The target is a thioesterase domain-containing protein from Comamonadaceae.

Target sequence: MALEDFPEPLLHTIGFSSLLKTDPEAGTARVRFIARPEFAHTNGTIVQGGIITAWLDNAMAFAVVGRDPSAALASLELKVSFLERVGVETFEVEARIVRWGRSIVFLEADLWAADGRLLARASSTGKLLRVAA

Starting minibinder sequence: GVIREFYEFIREFKDNEFTEAEKKEMQRLLEKMKEILKKKIERTTSFAYNKALVMANYLQSLLQKPGLDSKDFVSLLKEFLDSFERIQ

Predicted complex (target, then binder):
Amino acid sequence: MALEDFPEPLLHTIGFSSLLKTDPEAGTARVRFIARPEFAHTNGTIVQGGIITAWLDNAMAFAVVGRDPSAALASLELKVSFLERVGVETFEVEARIVRWGRSIVFLEADLWAADGRLLARASSTGKLLRVAA
Amino acid sequence: GVIREFYEFIREFKDNEFTEAEKKEMQRLLEKMKEILKKKIERTTSFAYNKALVMANYLQSLLQKPGLDSKDFVSLLKEFLDSFERIQ
Repeated sequence: MALEDFPEPLLHTIGFSSLLKTDPEAGTARVRFIARPEFAHTNGTIVQGGIITAWLDNAMAFAVVGRDPSAALASLELKVSFLERVGVETFEVEARIVRWGRSIVFLEADLWAADGRLLARASSTGKLLRVAA
Repeated sequence: GVIREFYEFIREFKDNEFTEAEKKEMQRLLEKMKEILKKKIERTTSFAYNKALVMANYLQSLLQKPGLDSKDFVSLLKEFLDSFERIQ
């Protein structure tokens, strides 16, 4: 199952906390991440962009497997806009399927602070792979 | 418990389309299981409960779709119940 391919050690390494919601009909997922000082530069205060990118990318993968647990996502392109500084805090990422094609999926994700500020935004194009049972 | 109720439901299943009453009962049982999973997720970082929640949401969505293949659904449901039982 594609869902079985999610690597717990990697998720832990990037600060995954919990999968808050999947909605197969809406094609959405919401994921909580907790930043740690080792993710940050500038004396441990500003989360590195690559970590933020990993959060957004993983949330989009959750939207795909939430819609169809037998599918797997292979990212082809990922664009991230870093809109505000990201501190060492708790965050939520909301990911959504924009288009579910036969072999290609289009995705978007937003990084939200607890106070509701939008901190980063991603779009992605990926290939849908079928995982053997 | 809820797991036993689900297994009893499956044991009596014949390879026919689900009635609306059967779909409603399965939705109720899945909702109970989701509440258990949500509480577990609040107390632990184990990914197994998150995986089970993804499957529960998917099974609920399948129950709402026209043309549901009841045989395939029962197969998925058995896998879900087995995995849920193991992570308790």

All structures and binding outcomes here are computer predictions, not measurements.

Problem: The binder's F18, in a loop, and E22, in helix 2, make no steady target contact. Is F18->W + E22->Q predicted to hold the target more firmly than the starting design does?

Solution: No, about as firmly, so the starting design stays. Neither new side chain engages the target, which probably explains the indifference.

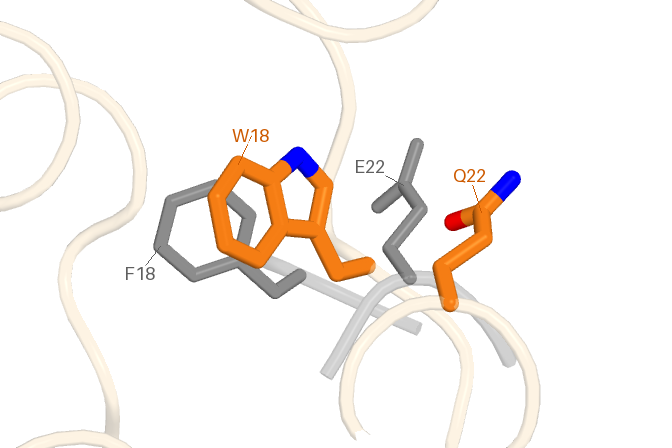
F18->W + E22->Q, with no target residue near enough to draw; close-ups show old side chains in gray, new ones in orange and target residues in blue. These views use one predicted model apiece and draw its polar contacts as dashes; the text counts only contacts that most of the models share.

Problem: In binder helix 3, M55 rests against the target's L3 and P69, and Y58 against P69. Would you keep or drop M55->I + Y58->K?

Solution: Drop it; predicted binding suffers greatly, and no reliable binding position emerges. Trading a ring that covers proline for a flexible, charged chain may be costly, though the mutations are not tested separately.

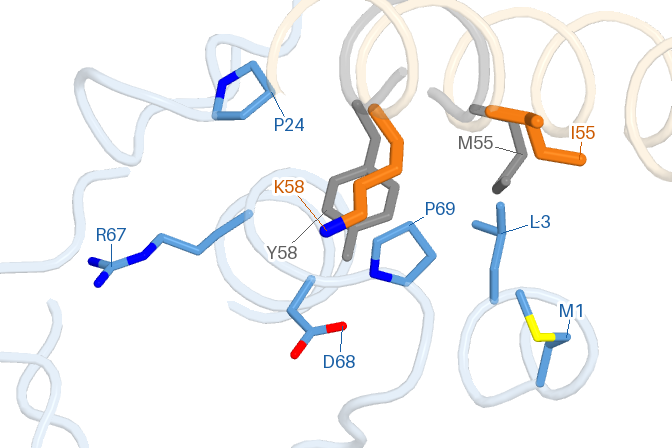
M55->I + Y58->K, overlaid on the earlier pose, near target L3, D68 and P69.

Problem: Also in helix 3, F47 nestles among the target's F6, E8, L11, F16 and F62, its backbone hydrogen-bonding to E8. V54 touches target L3, and S61 target P24. Does F47->Y + V54->W + S61->K push predicted affinity up or down?

Solution: Far down, so it is discarded. The placement becomes uncertain. All three side chains grow, and tyrosine brings a hydroxyl into greasy surroundings, so crowding or a buried polar group could be responsible.

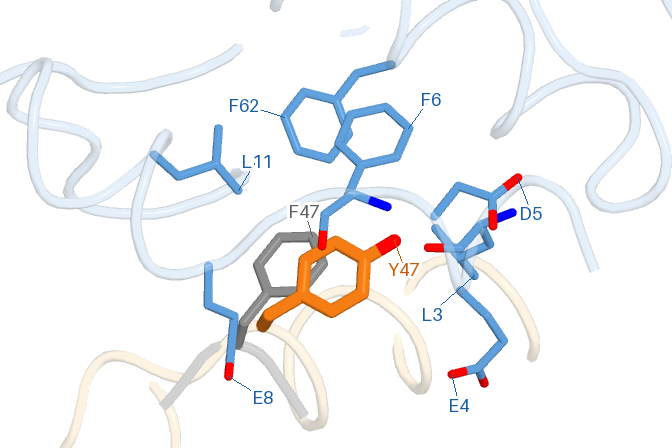
F47->Y, overlaid on the earlier pose, among target F6, E8, L11 and F62.

Problem: Near F47 and its hydrophobic pocket, binder K51 leans on target L3, while N57 hydrogen-bonds to target T22 and touches P24. Tell me whether F47->V + K51->Y + N57->R gains or loses predicted affinity.

Solution: It loses a great deal and is set aside, with no dependable pose. Valine probably underfills the pocket, although either larger replacement could also interfere.

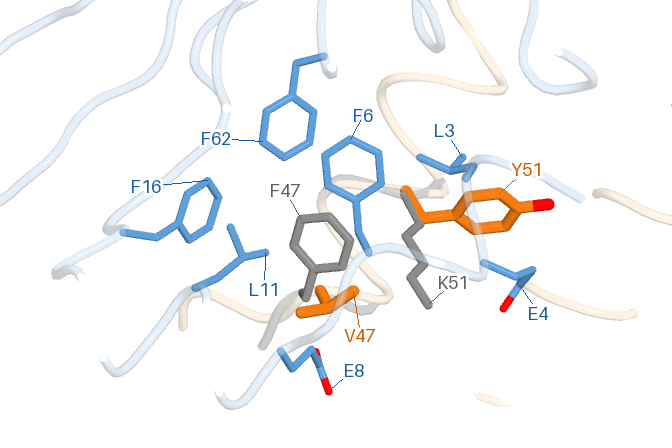
F47->V and K51->Y, overlaid on the earlier pose, beside target L3, F6, L11 and F62.

Problem: Binder M55 spans the target's L3 and P69, and K65, in a loop, grazes target E25. If M55->A + K65->R were the only difference, would predicted binding remain the same?

Solution: No, it would decrease, so the starting design stands. The complex is not placed with confidence. Arginine preserves the charge, making the loss of methionine's hydrophobic bulk the likelier cause.

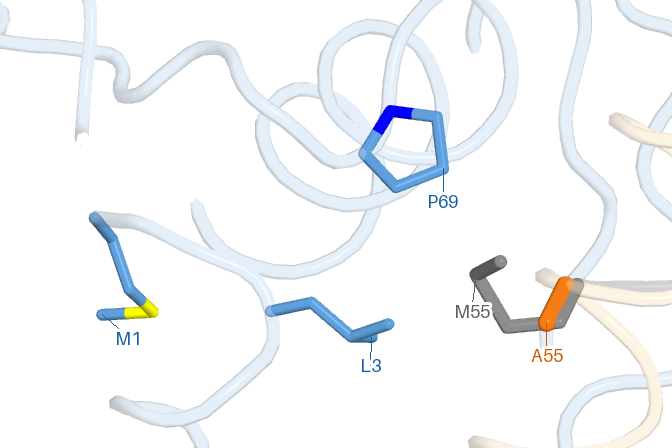
M55->A near target M1, L3 and P69.

Problem: Binder V54 touches only the target's L3, and D72, in helix 4, has no steady partner. Does V54->I + D72->R hurt predicted binding?

Solution: No, it helps, and this variant becomes the best design so far. I54 reaches target L3, L19, F62 and V65, while R72 makes no lasting contact. Isoleucine's extra carbon plausibly fills a hydrophobic gap, although the charge reversal may contribute too.

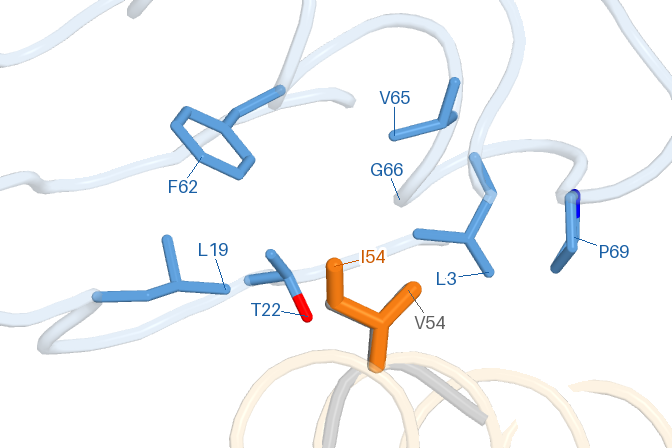
V54->I among target L3, L19, F62 and V65.

Problem: In the loop before binder helix 3, T45 forms a backbone hydrogen bond with target H12, and S46 brushes target E8. Is T45->D + S46->D expected to bind more firmly than the best design so far?

Solution: No, about as firmly, and it is not adopted. D45 lies against H12, while D46 puts a negative charge near the negative E8. Water may soften that repulsion.

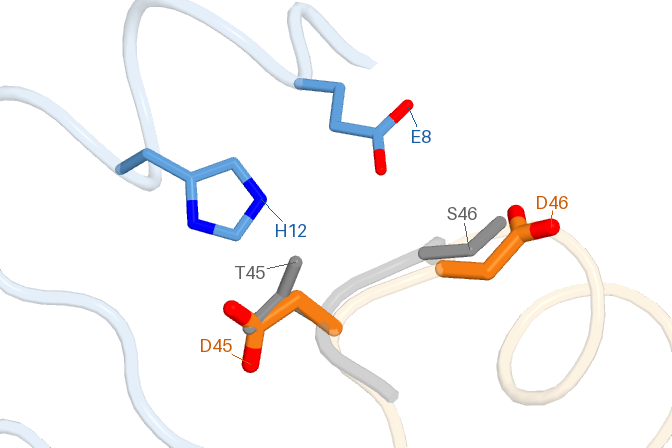
T45->D + S46->D beside target E8 and H12.

Problem: I41, in binder helix 2, just reaches target S18. N57 hydrogen-bonds to target T22, including its backbone, and touches P24. Would you keep or drop I41->Q + N57->T?

Solution: Keep it; predicted binding improves, and both mutations carry forward. Q41 has no steady contact, T57 retains only P24, and binder K51 gains a hydrogen bond to the backbone of target E4. The bonds to T22 are evidently dispensable, but the contacts do not clearly explain the gain.

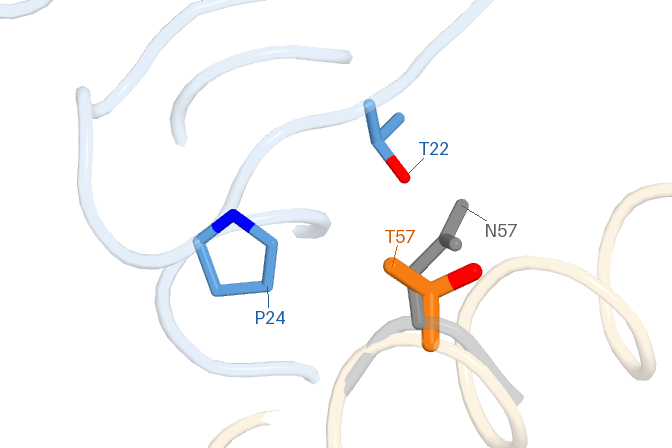
N57->T beside target T22 and P24.

Problem: Binder T45 has its backbone hydrogen bond with target H12, and Y58 lies against target P69. Does T45->A + Y58->I move modelled affinity up or down?

Solution: Sharply down, so it is rejected. No trustworthy pose remains. Since position 45 has already tolerated aspartate, suspicion falls on the loss of tyrosine, whose flat ring suits packing against proline.

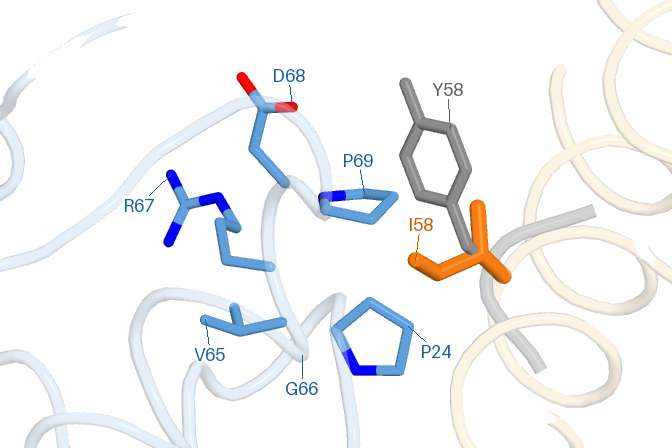
Y58->I near target R67, D68 and P69.

Problem: I10, in binder helix 1, has no steady contact with the target. Tell me whether I10->A gains or loses predicted affinity.

Solution: It loses affinity, and I10 stays. Alanine makes no steady contact either, so the interface offers no explanation. Isoleucine may help support the binder's own fold.

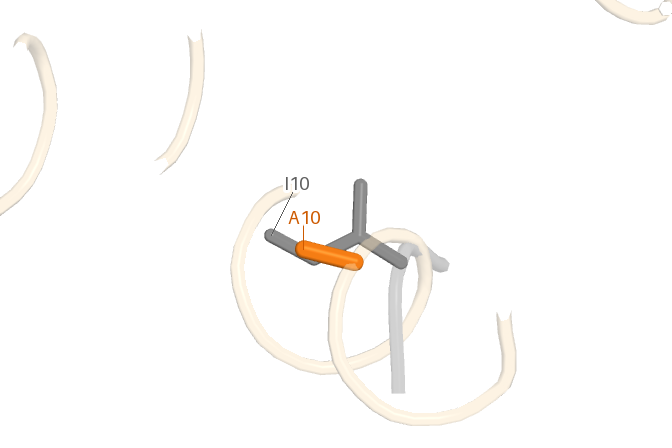
I10->A, with the old binder overlaid on the new pose and no target residue near enough to draw.

Problem: In helix 3, binder N50 touches target L19, and I54 sits among target L3, L19, F62 and V65. With N50->Q + I54->W as the only difference, would computed binding remain the same?

Solution: No, it would fall steeply, so neither mutation is kept. The binder finds no convincing position. Both side chains grow, and tryptophan in particular may be too large for the space isoleucine fills.

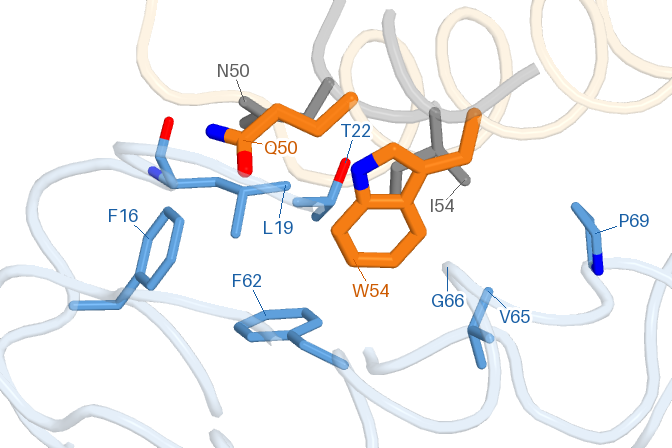
N50->Q + I54->W near target F16, L19, F62 and V65.

Problem: Binder F47 occupies the pocket around target F6, L11 and F62, I54 the neighboring hydrophobic patch, and Y58 the surface of P69. Does F47->Y + I54->L + Y58->L hurt predicted binding?

Solution: Yes, badly, and the variant is dropped. Its pose is unreliable. These substitutions look mild, but they add a hydroxyl, move a branch and remove a ring, any of which might spoil a close fit.

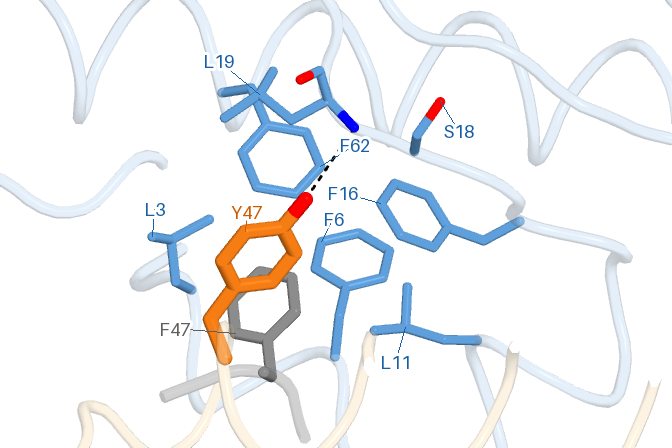
F47->Y among target F6, L11, F16 and F62.

Problem: Along helix 3 from F47 and its pocket, binder M55 now touches only target P69, and T57 touches P24. Is F47->L + M55->Q + T57->M predicted to hold the target more firmly?

Solution: No, far less firmly, so the best design so far stands. No clear pose emerges. The lost aromatic ring, the polar group at 55 and the longer chain at 57 are all possible causes.

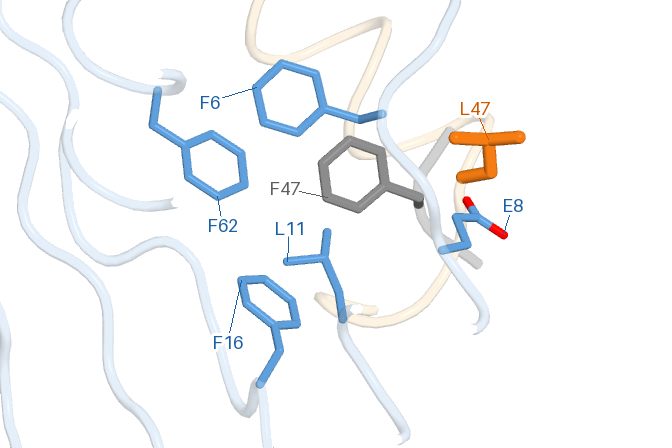
F47->L, overlaid on the earlier pose, among target F6, L11, F16 and F62.

Problem: Binder N50 sets a polar amide against the target's hydrophobic L19. Would you keep or drop N50->T?

Solution: Keep it; predicted binding improves, making this the best design so far. T50 still touches L19. Binder Q41 now packs against target S18 and L19 and hydrogen-bonds to the L19 backbone, while K51 loses its bond to target E4. Compact, methyl-bearing threonine may suit leucine better and leave room for Q41.

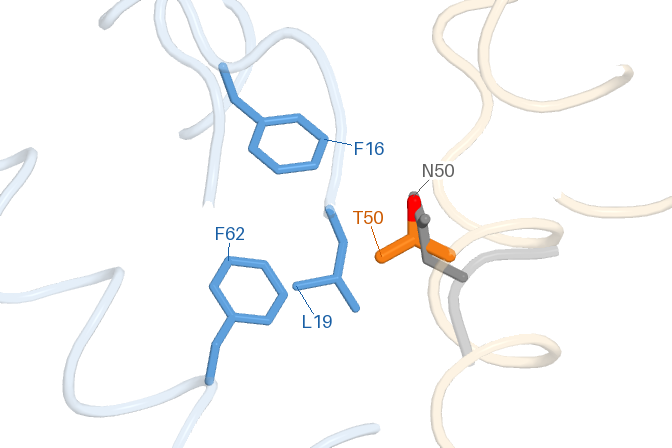
N50->T near target F16, L19 and F62.

Problem: Binder T50, K51 and S61 rest on target L19, L3 and P24, respectively. Does T50->M + K51->V + S61->L push expected affinity up or down?

Solution: Far down, and it is discarded. The binding position is uncertain. Greater hydrophobicity is apparently not enough: methionine and leucine may crowd their sites, and valine lacks lysine's reach.

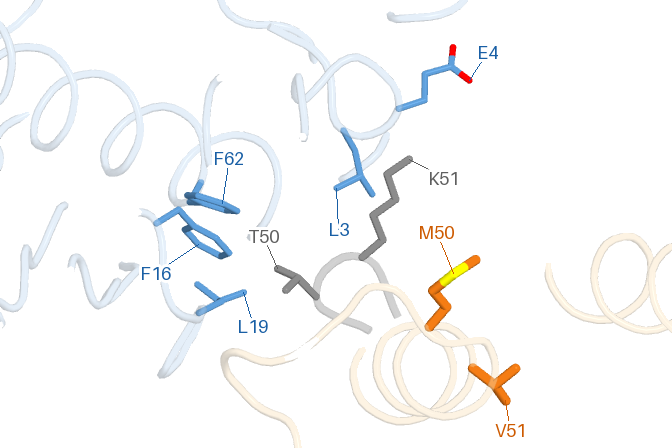
T50->M and K51->V, overlaid on the earlier pose, near target L3, E4, L19 and F62.

Problem: I36, in binder helix 2, has no steady target contact, and L53, in helix 3, skims target L19. Tell me whether I36->V + L53->F gains or loses predicted affinity.

Solution: Neither; it is essentially unchanged, and the variant is not adopted. V36 has no steady partner, while F53 lies along target L19, L20 and K21. Added contact, perhaps too exposed here, need not bring a gain.

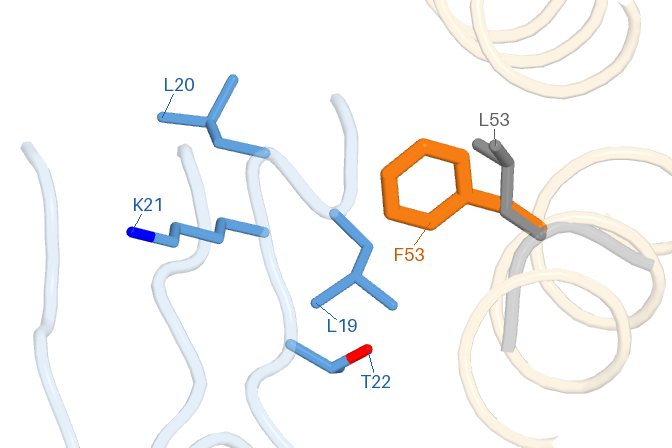
L53->F alongside target L19, L20, K21 and T22.

Problem: Binder M55 rests on target P69. If M55->Y were the only difference, would predicted binding remain the same?

Solution: No, it would drop greatly, so methionine stays. No secure pose is found. This single mutation implicates position 55 directly, where a rigid ring with a polar tip probably does not fit.

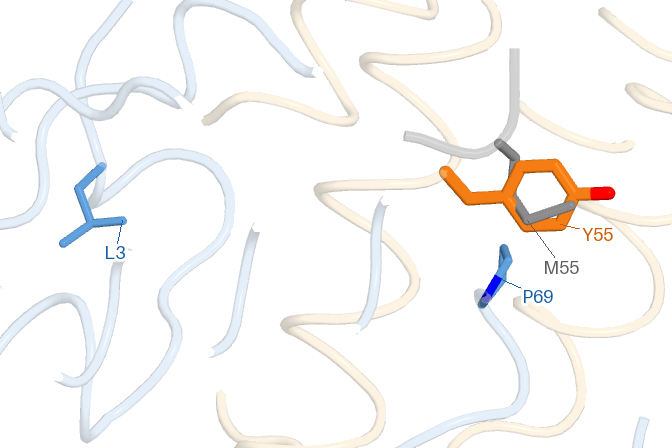
M55->Y near target L3 and P69.

Problem: Binder M55 touches target P69, while Q64, in helix 3, and F80, in helix 4, have no steady target contacts. Does M55->I + Q64->T + F80->M hurt predicted binding?

Solution: No, it helps, and all three are kept. I55 packs against target L3, T64 grazes E25, and M80 has no steady contact. Binder Y58 gains contact with target D68, S61 hydrogen-bonds to E25, and R72 forms a salt bridge with D68. The binder may settle differently, but no one mutation can take the credit. The result also suggests that Y58->K caused the earlier loss with M55->I.

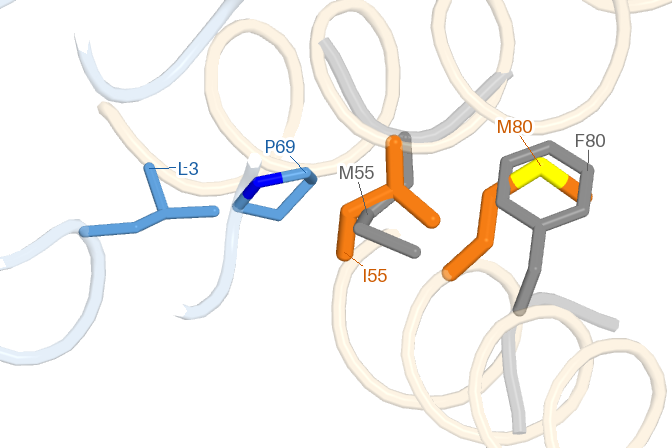
M55->I and F80->M, with target L3 and P69.

That last variant is the best overall, predicted to bind far better than the start and with a confidently modelled interface. It carries I41->Q + N50->T + V54->I + M55->I + N57->T + Q64->T + D72->R + F80->M.

Final sequence: GVIREFYEFIREFKDNEFTEAEKKEMQRLLEKMKEILKKKQERTTSFAYTKALIIATYLQSLLTKPGLDSKRFVSLLKEMLDSFERIQ

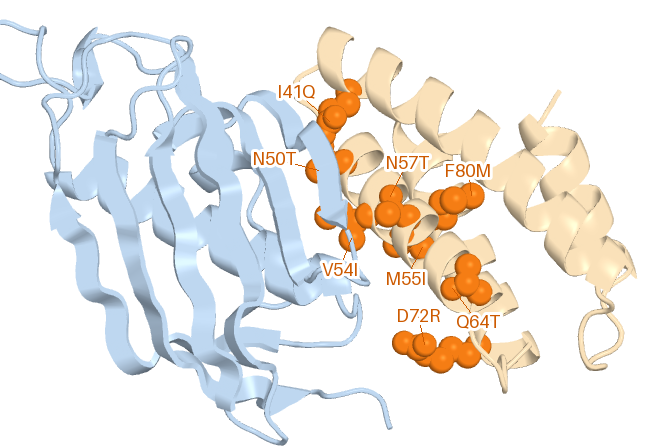
The final complex, with the target pale blue, the binder pale orange and side chains that differ from the start as orange spheres.

Against this target, the predictions favor closely fitted hydrophobic side chains along binder helix 3. They favor phenylalanine at 47, against target L3, F6, L11 and F62; isoleucine at 54, against L3, L19, F62 and V65; and tyrosine at 58, against R67, D68 and P69. Every variant replacing F47 or Y58 fares far worse, though each includes other mutations. Position 55 suits a medium-sized nonpolar chain such as isoleucine or methionine.

Around that core, they favor small residues: T50 on target L19, and T57 and S61 on P24. Binder K51 covers target L3, and polar partners complete the rim, with Q41 bonding to the target's L19 backbone, S61 and K65 to E25, and R72 to D68.

The predictions argue against tyrosine at 55 and alanine at 10, away from the interface. Less directly, they discourage tryptophan at 54 and long side chains at 50, 57 and 61.